# Reading a minibinder interface on a ComF family protein

The target is a ComF family protein from Aestuariimicrobium, possibly a single domain of it. Its binding site combines a largely nonpolar helix near the N-terminus, glycine-containing loops and several arginines.

Target sequence: MEPRVRALLDATADLFLGSSCPGCGRPGWGACGYCLAALARPTPLRLVGPAPGWPVVAACSYRPPVPALVKAWKDEGGWGLTRPFAEAVSLRVGLAGWCEPMLVVPVPSRSKAVAERGHDHARALARAVARRLGWSHEPLLRVGQSGSDQFDLGRTERWQNMAAAMRAQSGSGRVLLVDDVITTGASLTAATTALTRAGWTVSGAATVASSELRHAQSTPRQTPAG

Starting binder, 94 residues: SEEKLVKEIKKLLKDQANVKNLSPIFKKKLEKLIELIEKGETPKEAIEVFEAFLKILEEIMKDDENNKDFWEDLSEDEKKVLKKIKKKGKELLQ

Co-folded model of the target and the binder:
Amino acid sequence: MEPRVRALLDATADLFLGSSCPGCGRPGWGACGYCLAALARPTPLRLVGPAPGWPVVAACSYRPPVPALVKAWKDEGGWGLTRPFAEAVSLRVGLAGWCEPMLVVPVPSRSKAVAERGHDHARALARAVARRLGWSHEPLLRVGQSGSDQFDLGRTERWQNMAAAMRAQSGSGRVLLVDDVITTGASLTAATTALTRAGWTVSGAATVASSELRHAQSTPRQTPAG
Amino acid sequence: SEEKLVKEIKKLLKDQANVKNLSPIFKKKLEKLIELIEKGETPKEAIEVFEAFLKILEEIMKDDENNKDFWEDLSEDEKKVLKKIKKKGKELLQ
Repeated sequence: MEPRVRALLDATADLFLGSSCPGCGRPGWGACGYCLAALARPTPLRLVGPAPGWPVVAACSYRPPVPALVKAWKDEGGWGLTRPFAEAVSLRVGLAGWCEPMLVVPVPSRSKAVAERGHDHARALARAVARRLGWSHEPLLRVGQSGSDQFDLGRTERWQNMAAAMRAQSGSGRVLLVDDVITTGASLTAATTALTRAGWTVSGAATVASSELRHAQSTPRQTPAG
Repeated sequence: SEEKLVKEIKKLLKDQANVKNLSPIFKKKLEKLIELIEKGETPKEAIEVFEAFLKILEEIMKDDENNKDFWEDLSEDEKKVLKKIKKKGKELLQ
């Protein structure tokens, strides 16, 4: 194949799949195998939730290349990233021993961000995880209109504001919450409160990644396990 | 002729890029595809660019159950555009 024609075909693939890996920047279609392998690497079970006995499992540590992959997925229309994220999350749910069917419920993103992208990544993740586990999914949670600006608010004030705005559709049954990244756990705590008040039993949460939260028993790994 | 085929391919893509309610980035991608086709020095090269695009689209659509996440990122109008380009594009190449 002539180099000129190859360049045209590569540019065509780049146009729809990306010119470089969003994780590491190397040339190629979408996320490269090396960066995707970081999603498959096992991590310890982590109880990073806001309360004892409320488990949160994360597929990955929030370390390169994961932050760049998540950003591309959320902000840049990184087509094709929902599938590898859902694979990683579903694997971790299985490894946690969560075998009894649960209703997979996405933690909602802010309404303005969804309107601007025309894409709700948390709902896409929940659907893909549920499909892989053979479970059902439902977007049970809504966030109301934001109140006043929240700059410079303390951690507790942000949690209280979020909890007051979140509403859940009424029902019963066991729920698995899914979300992109756990940091303080404020969103997961608000979601759990709303669901519990609406009659649901939240059995746990699964996320693509966790950032640096202190563990009860272990610290996050700094390098991938081989 | 191959020249007539290239004209038909470009017309199809231009018509679809002008469908209302497409996101700006989706419209820009179709316009860039037309530009890549126009960079073909011969009609055969232009057709090869379009064939490469159709192969990408076919793979994404072929595993619809496994690629529903891709389709969830597109509006209904954008999905209709891609489906029409695939159908009409395959007809043009037969």

All structures here are computed, and each outcome reflects how a model scores the predicted interface rather than any measurement. Every round is compared with the template, the best design so far. Swaps are always in the binder, and target residues are labelled as such.

## Two helices and the long loop

Q: What do Leu33 to Val and Glu41 to Arg do?

A: Together they are predicted to impair binding. Leu33 rests on target Phe16, and Glu41 forms a salt bridge with target Arg4. The variant cannot be placed reliably; shorter reach, charge repulsion or both may be responsible.

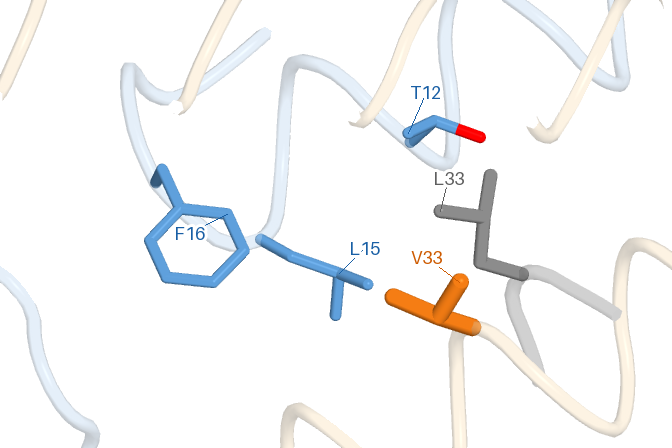
Leu33 to Val beside target Thr12, Leu15 and Phe16, with the old side chain gray, the new one orange and target residues blue. Dashes in these pictures mark polar contacts in a single prediction; the text counts only contacts that most of the models share.

Q: How do Phe26 to Thr and Val49 to Trp fare?

A: The pair is inferior by the score. Phe26 only grazes target Trp79, while Val49 sits against target Leu8. No dependable pose emerges, perhaps because tryptophan crowds the helix.

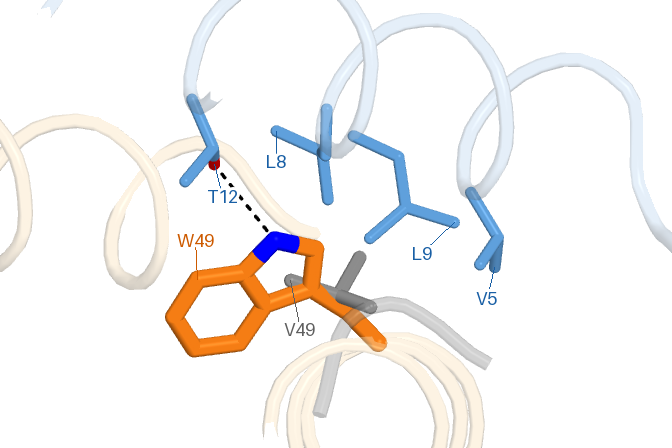
Val49 to Trp near target Val5, Leu8, Leu9 and Thr12.

Q: What about Met61 to Phe with Phe70 to Met?

A: This is predicted to improve binding and becomes the template. Neither new loop residue holds a steady contact, and position 70 gives up target Trp79. However, binder Glu72 gains a salt bridge to target Arg132 and a backbone hydrogen bond to target Arg127, while binder Asp73 bonds to the backbone of target Trp79. The benefit may come indirectly from a resettled loop.

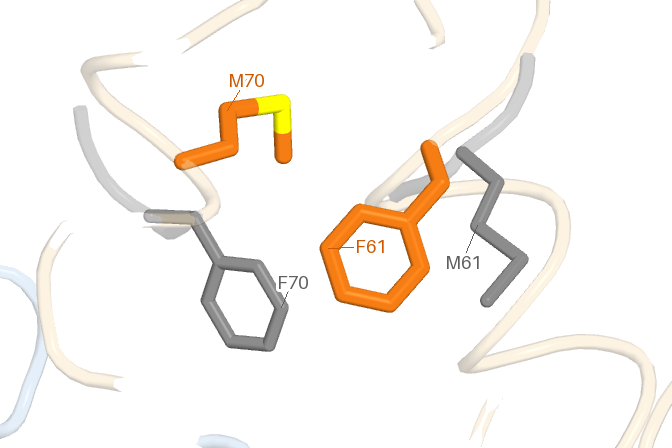
Met61 to Phe and Phe70 to Met, with the old binder laid onto the new pose and no target residue close enough to draw.

Q: What follows from Asp73 to Glu and Leu74 to Asn?

A: The score rates them inferior. Asp73 hydrogen-bonds to target Trp79, Gly80 and Thr82; the longer glutamate misses Gly80. Position 74 also loses its backbone bond to target Arg127. Either loss could matter.

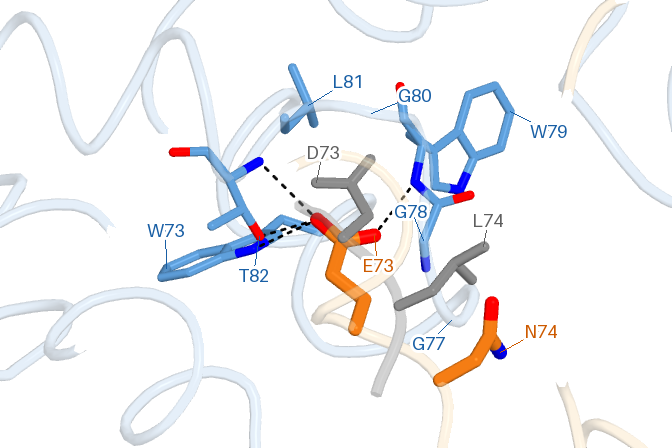
Asp73 to Glu and Leu74 to Asn beside the target stretch from Gly77 to Thr82.

## Along binder helix 2

Q: What happens with Leu36 to Trp?

A: Predicted binding is greatly impaired. Binder Leu36 lies against target Ala11 and Thr12, and the variant has no trustworthy pose. These small residues probably bring the helices too close for an indole ring.

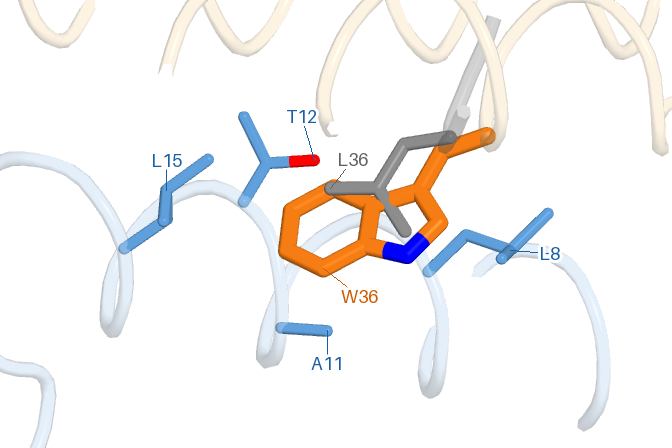
Leu36 to Trp among target Leu8, Ala11, Thr12 and Leu15.

Q: And Leu33 to Arg?

A: It is far inferior by the score. The model no longer places the binder with confidence. A charged group seems a poor substitute for leucine against the nonpolar ring of target Phe16.

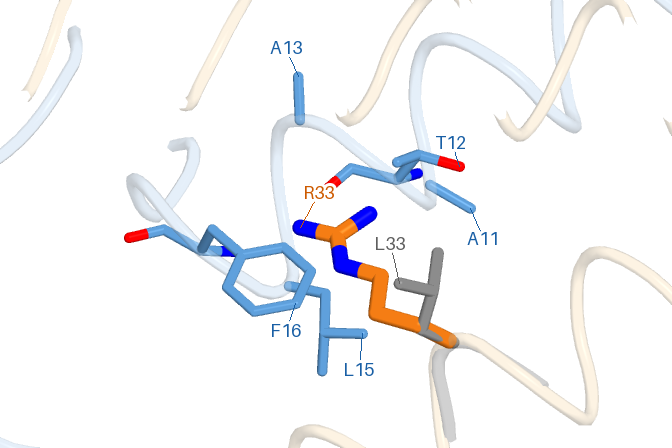
Leu33 to Arg, laid onto the earlier pose, near target Thr12, Leu15 and Phe16.

Q: How does Ile25 to Val compare?

A: The score is essentially unchanged, and the template stays. Isoleucine touches target Asp75, Glu76 and Gly77, whereas valine reaches only Glu76. A few contacts elsewhere also lapse, apparently at little cost.

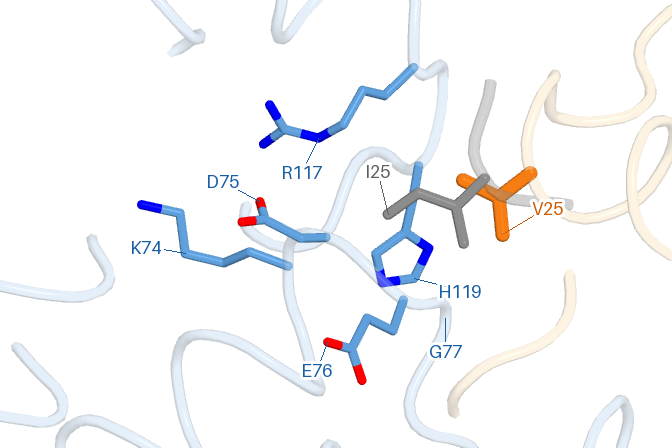
Ile25 to Val beside target Asp75, Glu76 and Gly77.

## Binder helix 3 and its neighbors

Q: What does Ile60 to Tyr do?

A: It is predicted to improve binding greatly and is carried forward. Like isoleucine, tyrosine meets target Leu17. Binder Met70 now joins it there, and the backbones of binder Asp64 and Asn66 bond to target Arg83, though Glu72 loses its bond to target Arg127. The larger ring may help seat the adjoining loop.

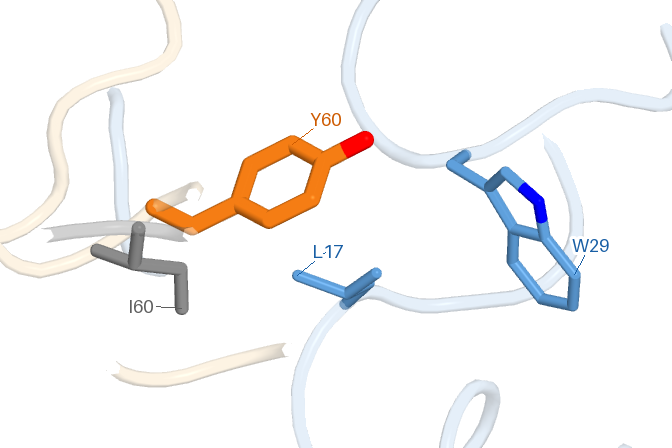
Ile60 to Tyr with target Leu17 and Trp29.

Q: How about Phe53 to Val plus Glu65 to Ile?

A: By the score, this is much inferior. Phe53 presses on target Phe16, while Glu65 merely brushes target Arg83. The resulting pose is uncertain. Lost aromatic packing is a plausible cause, though this round cannot separate the swaps.

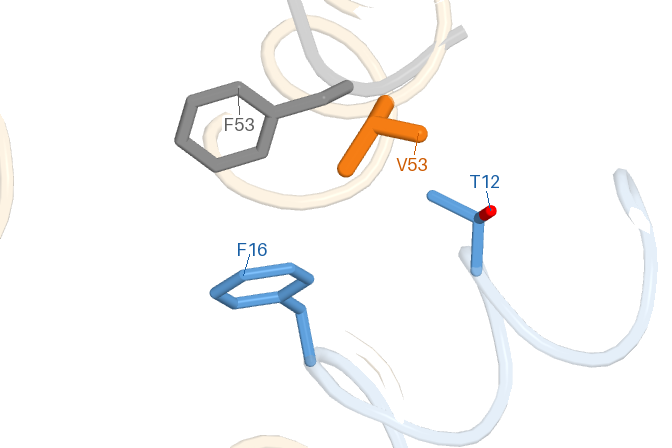
Phe53 to Val, laid onto the earlier pose, near target Thr12 and Phe16.

Q: What comes of Lys39 to Ser and Ile56 to Trp?

A: They are predicted to impair binding severely. Lys39 lies along target Leu8, and Ile56 nestles among target Thr12, Ala13 and Leu17. No reliable pose remains; serine may be too short, or tryptophan too bulky.

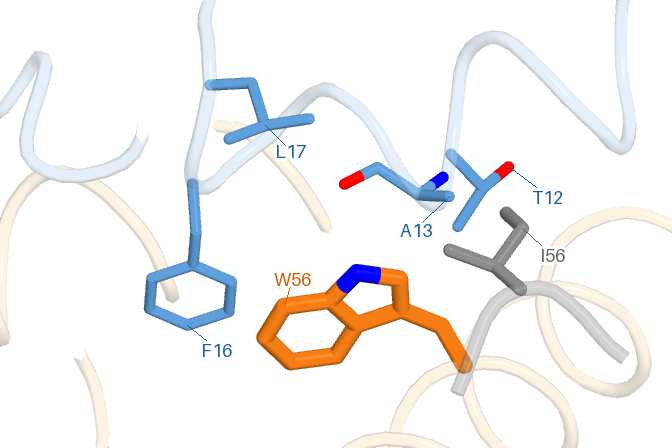
Ile56 to Trp among target Thr12, Ala13, Phe16 and Leu17.

Q: What is the effect of Leu36 to Thr?

A: The design is far inferior by the score. Threonine fails to hold target Ala11 and Thr12, and binder Leu33 slips off target Phe16. Taken with the tryptophan result, this suggests a need for a medium-sized nonpolar side chain.

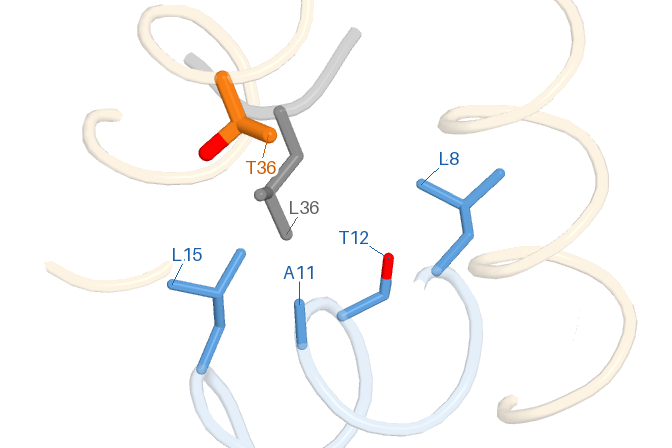
Leu36 to Thr near target Leu8, Ala11, Thr12 and Leu15.

## Charged edges and nonpolar contacts

Q: How do Glu45 to Tyr and Glu72 to Arg turn out?

A: Predicted binding is strongly impaired. Glu45 pairs with target Arg4, and Glu72 with target Arg131 and Arg132. The swaps remove both acids and bring positive charge toward arginines, which may explain why no convincing pose is found.

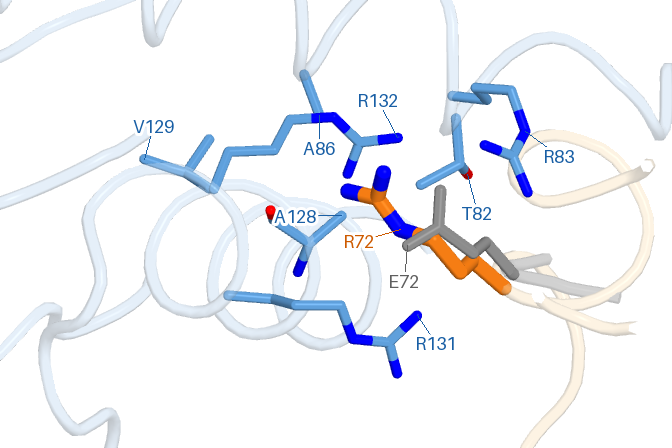
Glu72 to Arg, laid onto the earlier pose, near target Thr82, Arg131 and Arg132.

Q: What of Lys39 to Val with Phe61 to Leu?

A: The score marks them far inferior. Lys39 covers target Leu8, and in this template Phe61 touches target Trp79. The variant's placement is unreliable, possibly because the smaller side chains fall short of these partners.

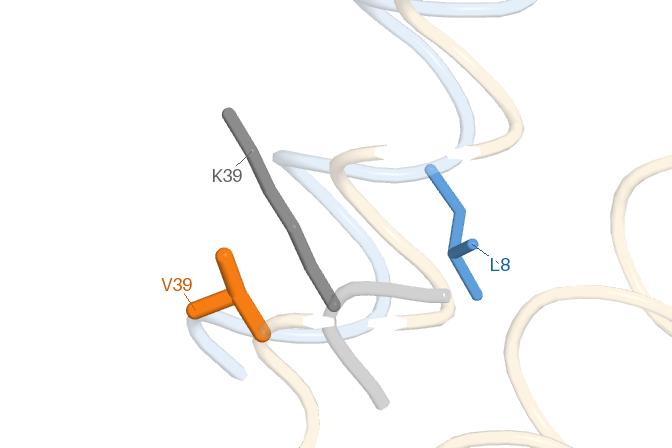
Lys39 to Val beside target Leu8.

Q: What does Met70 to Val do?

A: It is predicted to impair binding sharply. Methionine by now reaches target Leu17, Trp79 and Gly80; valine only skims target Arg83. Binder Asn66 and Asp69 also lose their links to that arginine. A long, flexible side chain appears to suit this spot.

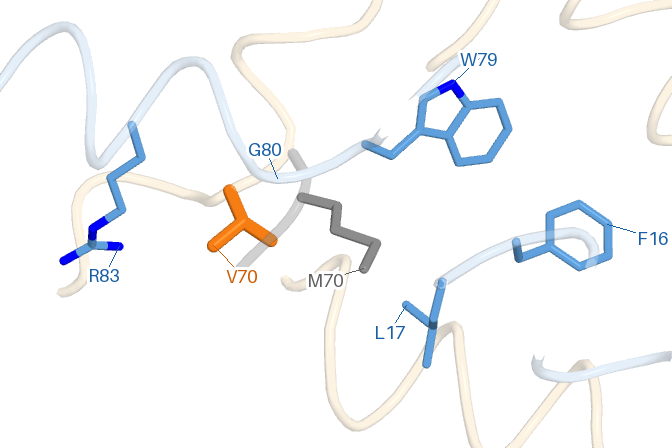
Met70 to Val near target Leu17, Trp79, Gly80 and Arg83.

Q: And Val49 to Thr?

A: This variant is greatly inferior by the score. Valine packs against target Leu8, but threonine scarcely meets Leu8 or Thr12, and binder Lys29, Leu36 and Lys39 each lose a contact. The two side chains are similar in shape, so the polar hydroxyl is the likely problem.

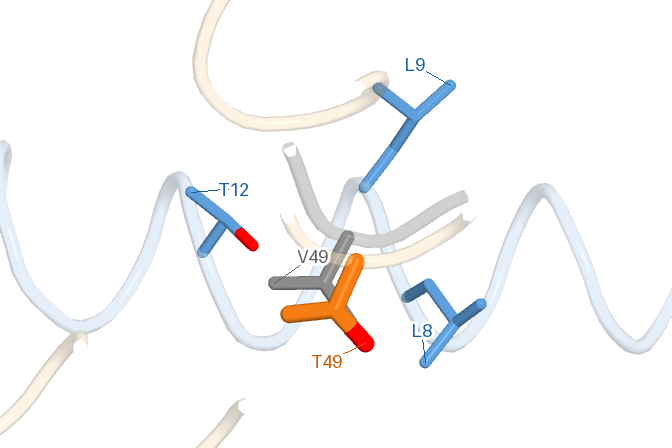
Val49 to Thr beside target Leu8, Leu9 and Thr12.

Q: How does Ile56 to Gln fare?

A: It is predicted to impair binding heavily. Glutamine trades packing on target Thr12, Ala13 and Leu17 for a hydrogen bond to the Ala13 backbone and contact with target Trp29. Other contacts shift too. One new bond seemingly cannot replace a close nonpolar fit.

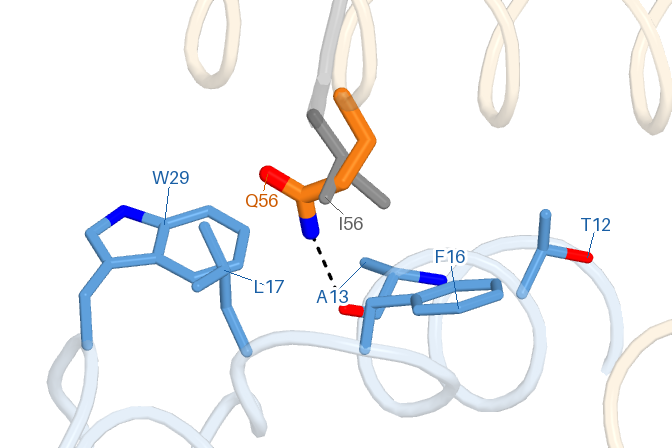
Ile56 to Gln among target Thr12, Ala13, Leu17 and Trp29.

Q: What happens with Glu41 to Gln and Asn66 to Trp?

A: The combination is far inferior by the score. The salt bridge to target Arg4 becomes a plain hydrogen bond, and binder positions 64 and 66 lose their backbone bonds to target Arg83. Either swap could be responsible.

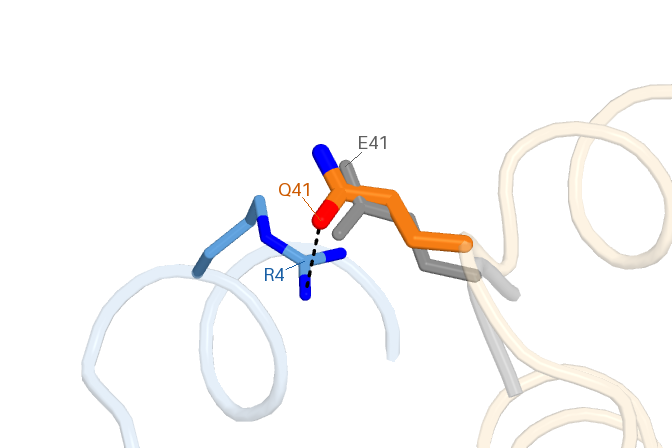
Glu41 to Gln facing target Arg4.

Q: What do Glu48 to Leu and Asn67 to Glu do?

A: They are predicted to improve binding, giving a new template. Position 48 stays in faint contact with target Val5 and Leu9. Glu67 settles on target Leu36, which asparagine only brushed. Binder Val49 adds target Thr12, while binder Asp69 loses its salt bridge to target Arg83. Firmer packing may contribute, but neither swap is isolated.

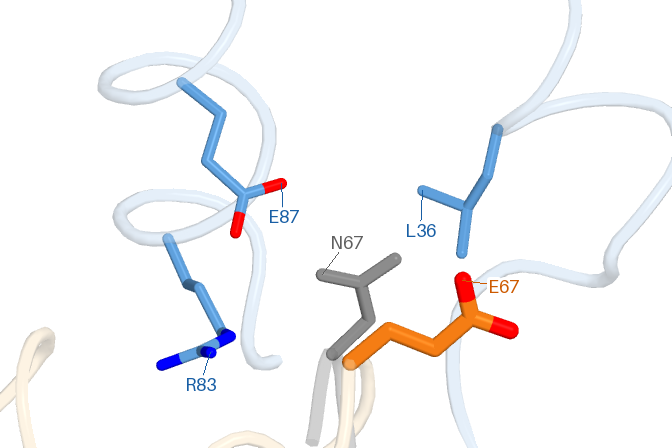
Asn67 to Glu near target Leu36, Arg83 and Glu87.

## The whole interface

The best design is far superior to the start by the score, and its interface is confidently predicted. It carries Glu48 to Leu, Ile60 to Tyr, Met61 to Phe, Asn67 to Glu and Phe70 to Met.

Final binder: SEEKLVKEIKKLLKDQANVKNLSPIFKKKLEKLIELIEKGETPKEAILVFEAFLKILEEYFKDDENEKDMWEDLSEDEKKVLKKIKKKGKELLQ

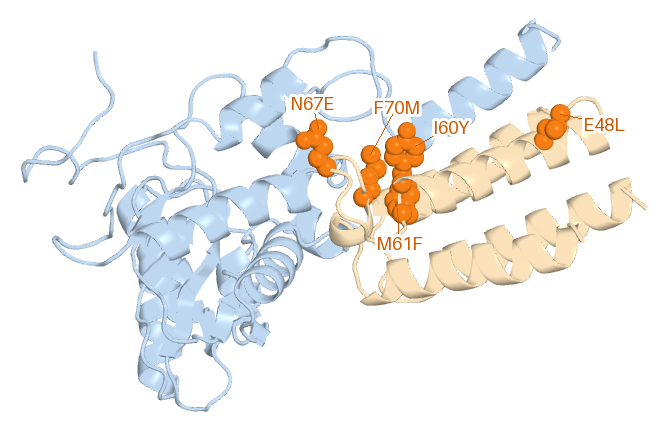
The final complex, with the target pale blue, the binder pale orange and side chains that differ from the start as orange spheres.

The predictions favor a snug nonpolar face against the target helix from Leu8 to Leu17. Single swaps support binder Leu33, Leu36, Val49 and Ile56 there, with Tyr60 and Met70 near target Leu17. Paired swaps give weaker support for binder Phe53, Lys39 and Phe61.

Around that face, the modelled interface uses acids: binder Glu41 and Glu45 at target Arg4, Glu72 at target Arg131 and Arg132, and Asp73 at the target's Gly80 and Thr82. The predictions argue against polar or oversized side chains at binder positions 33, 36, 49 and 56, against shortening Met70 and, more tentatively, against removing the acids that face the target's arginines.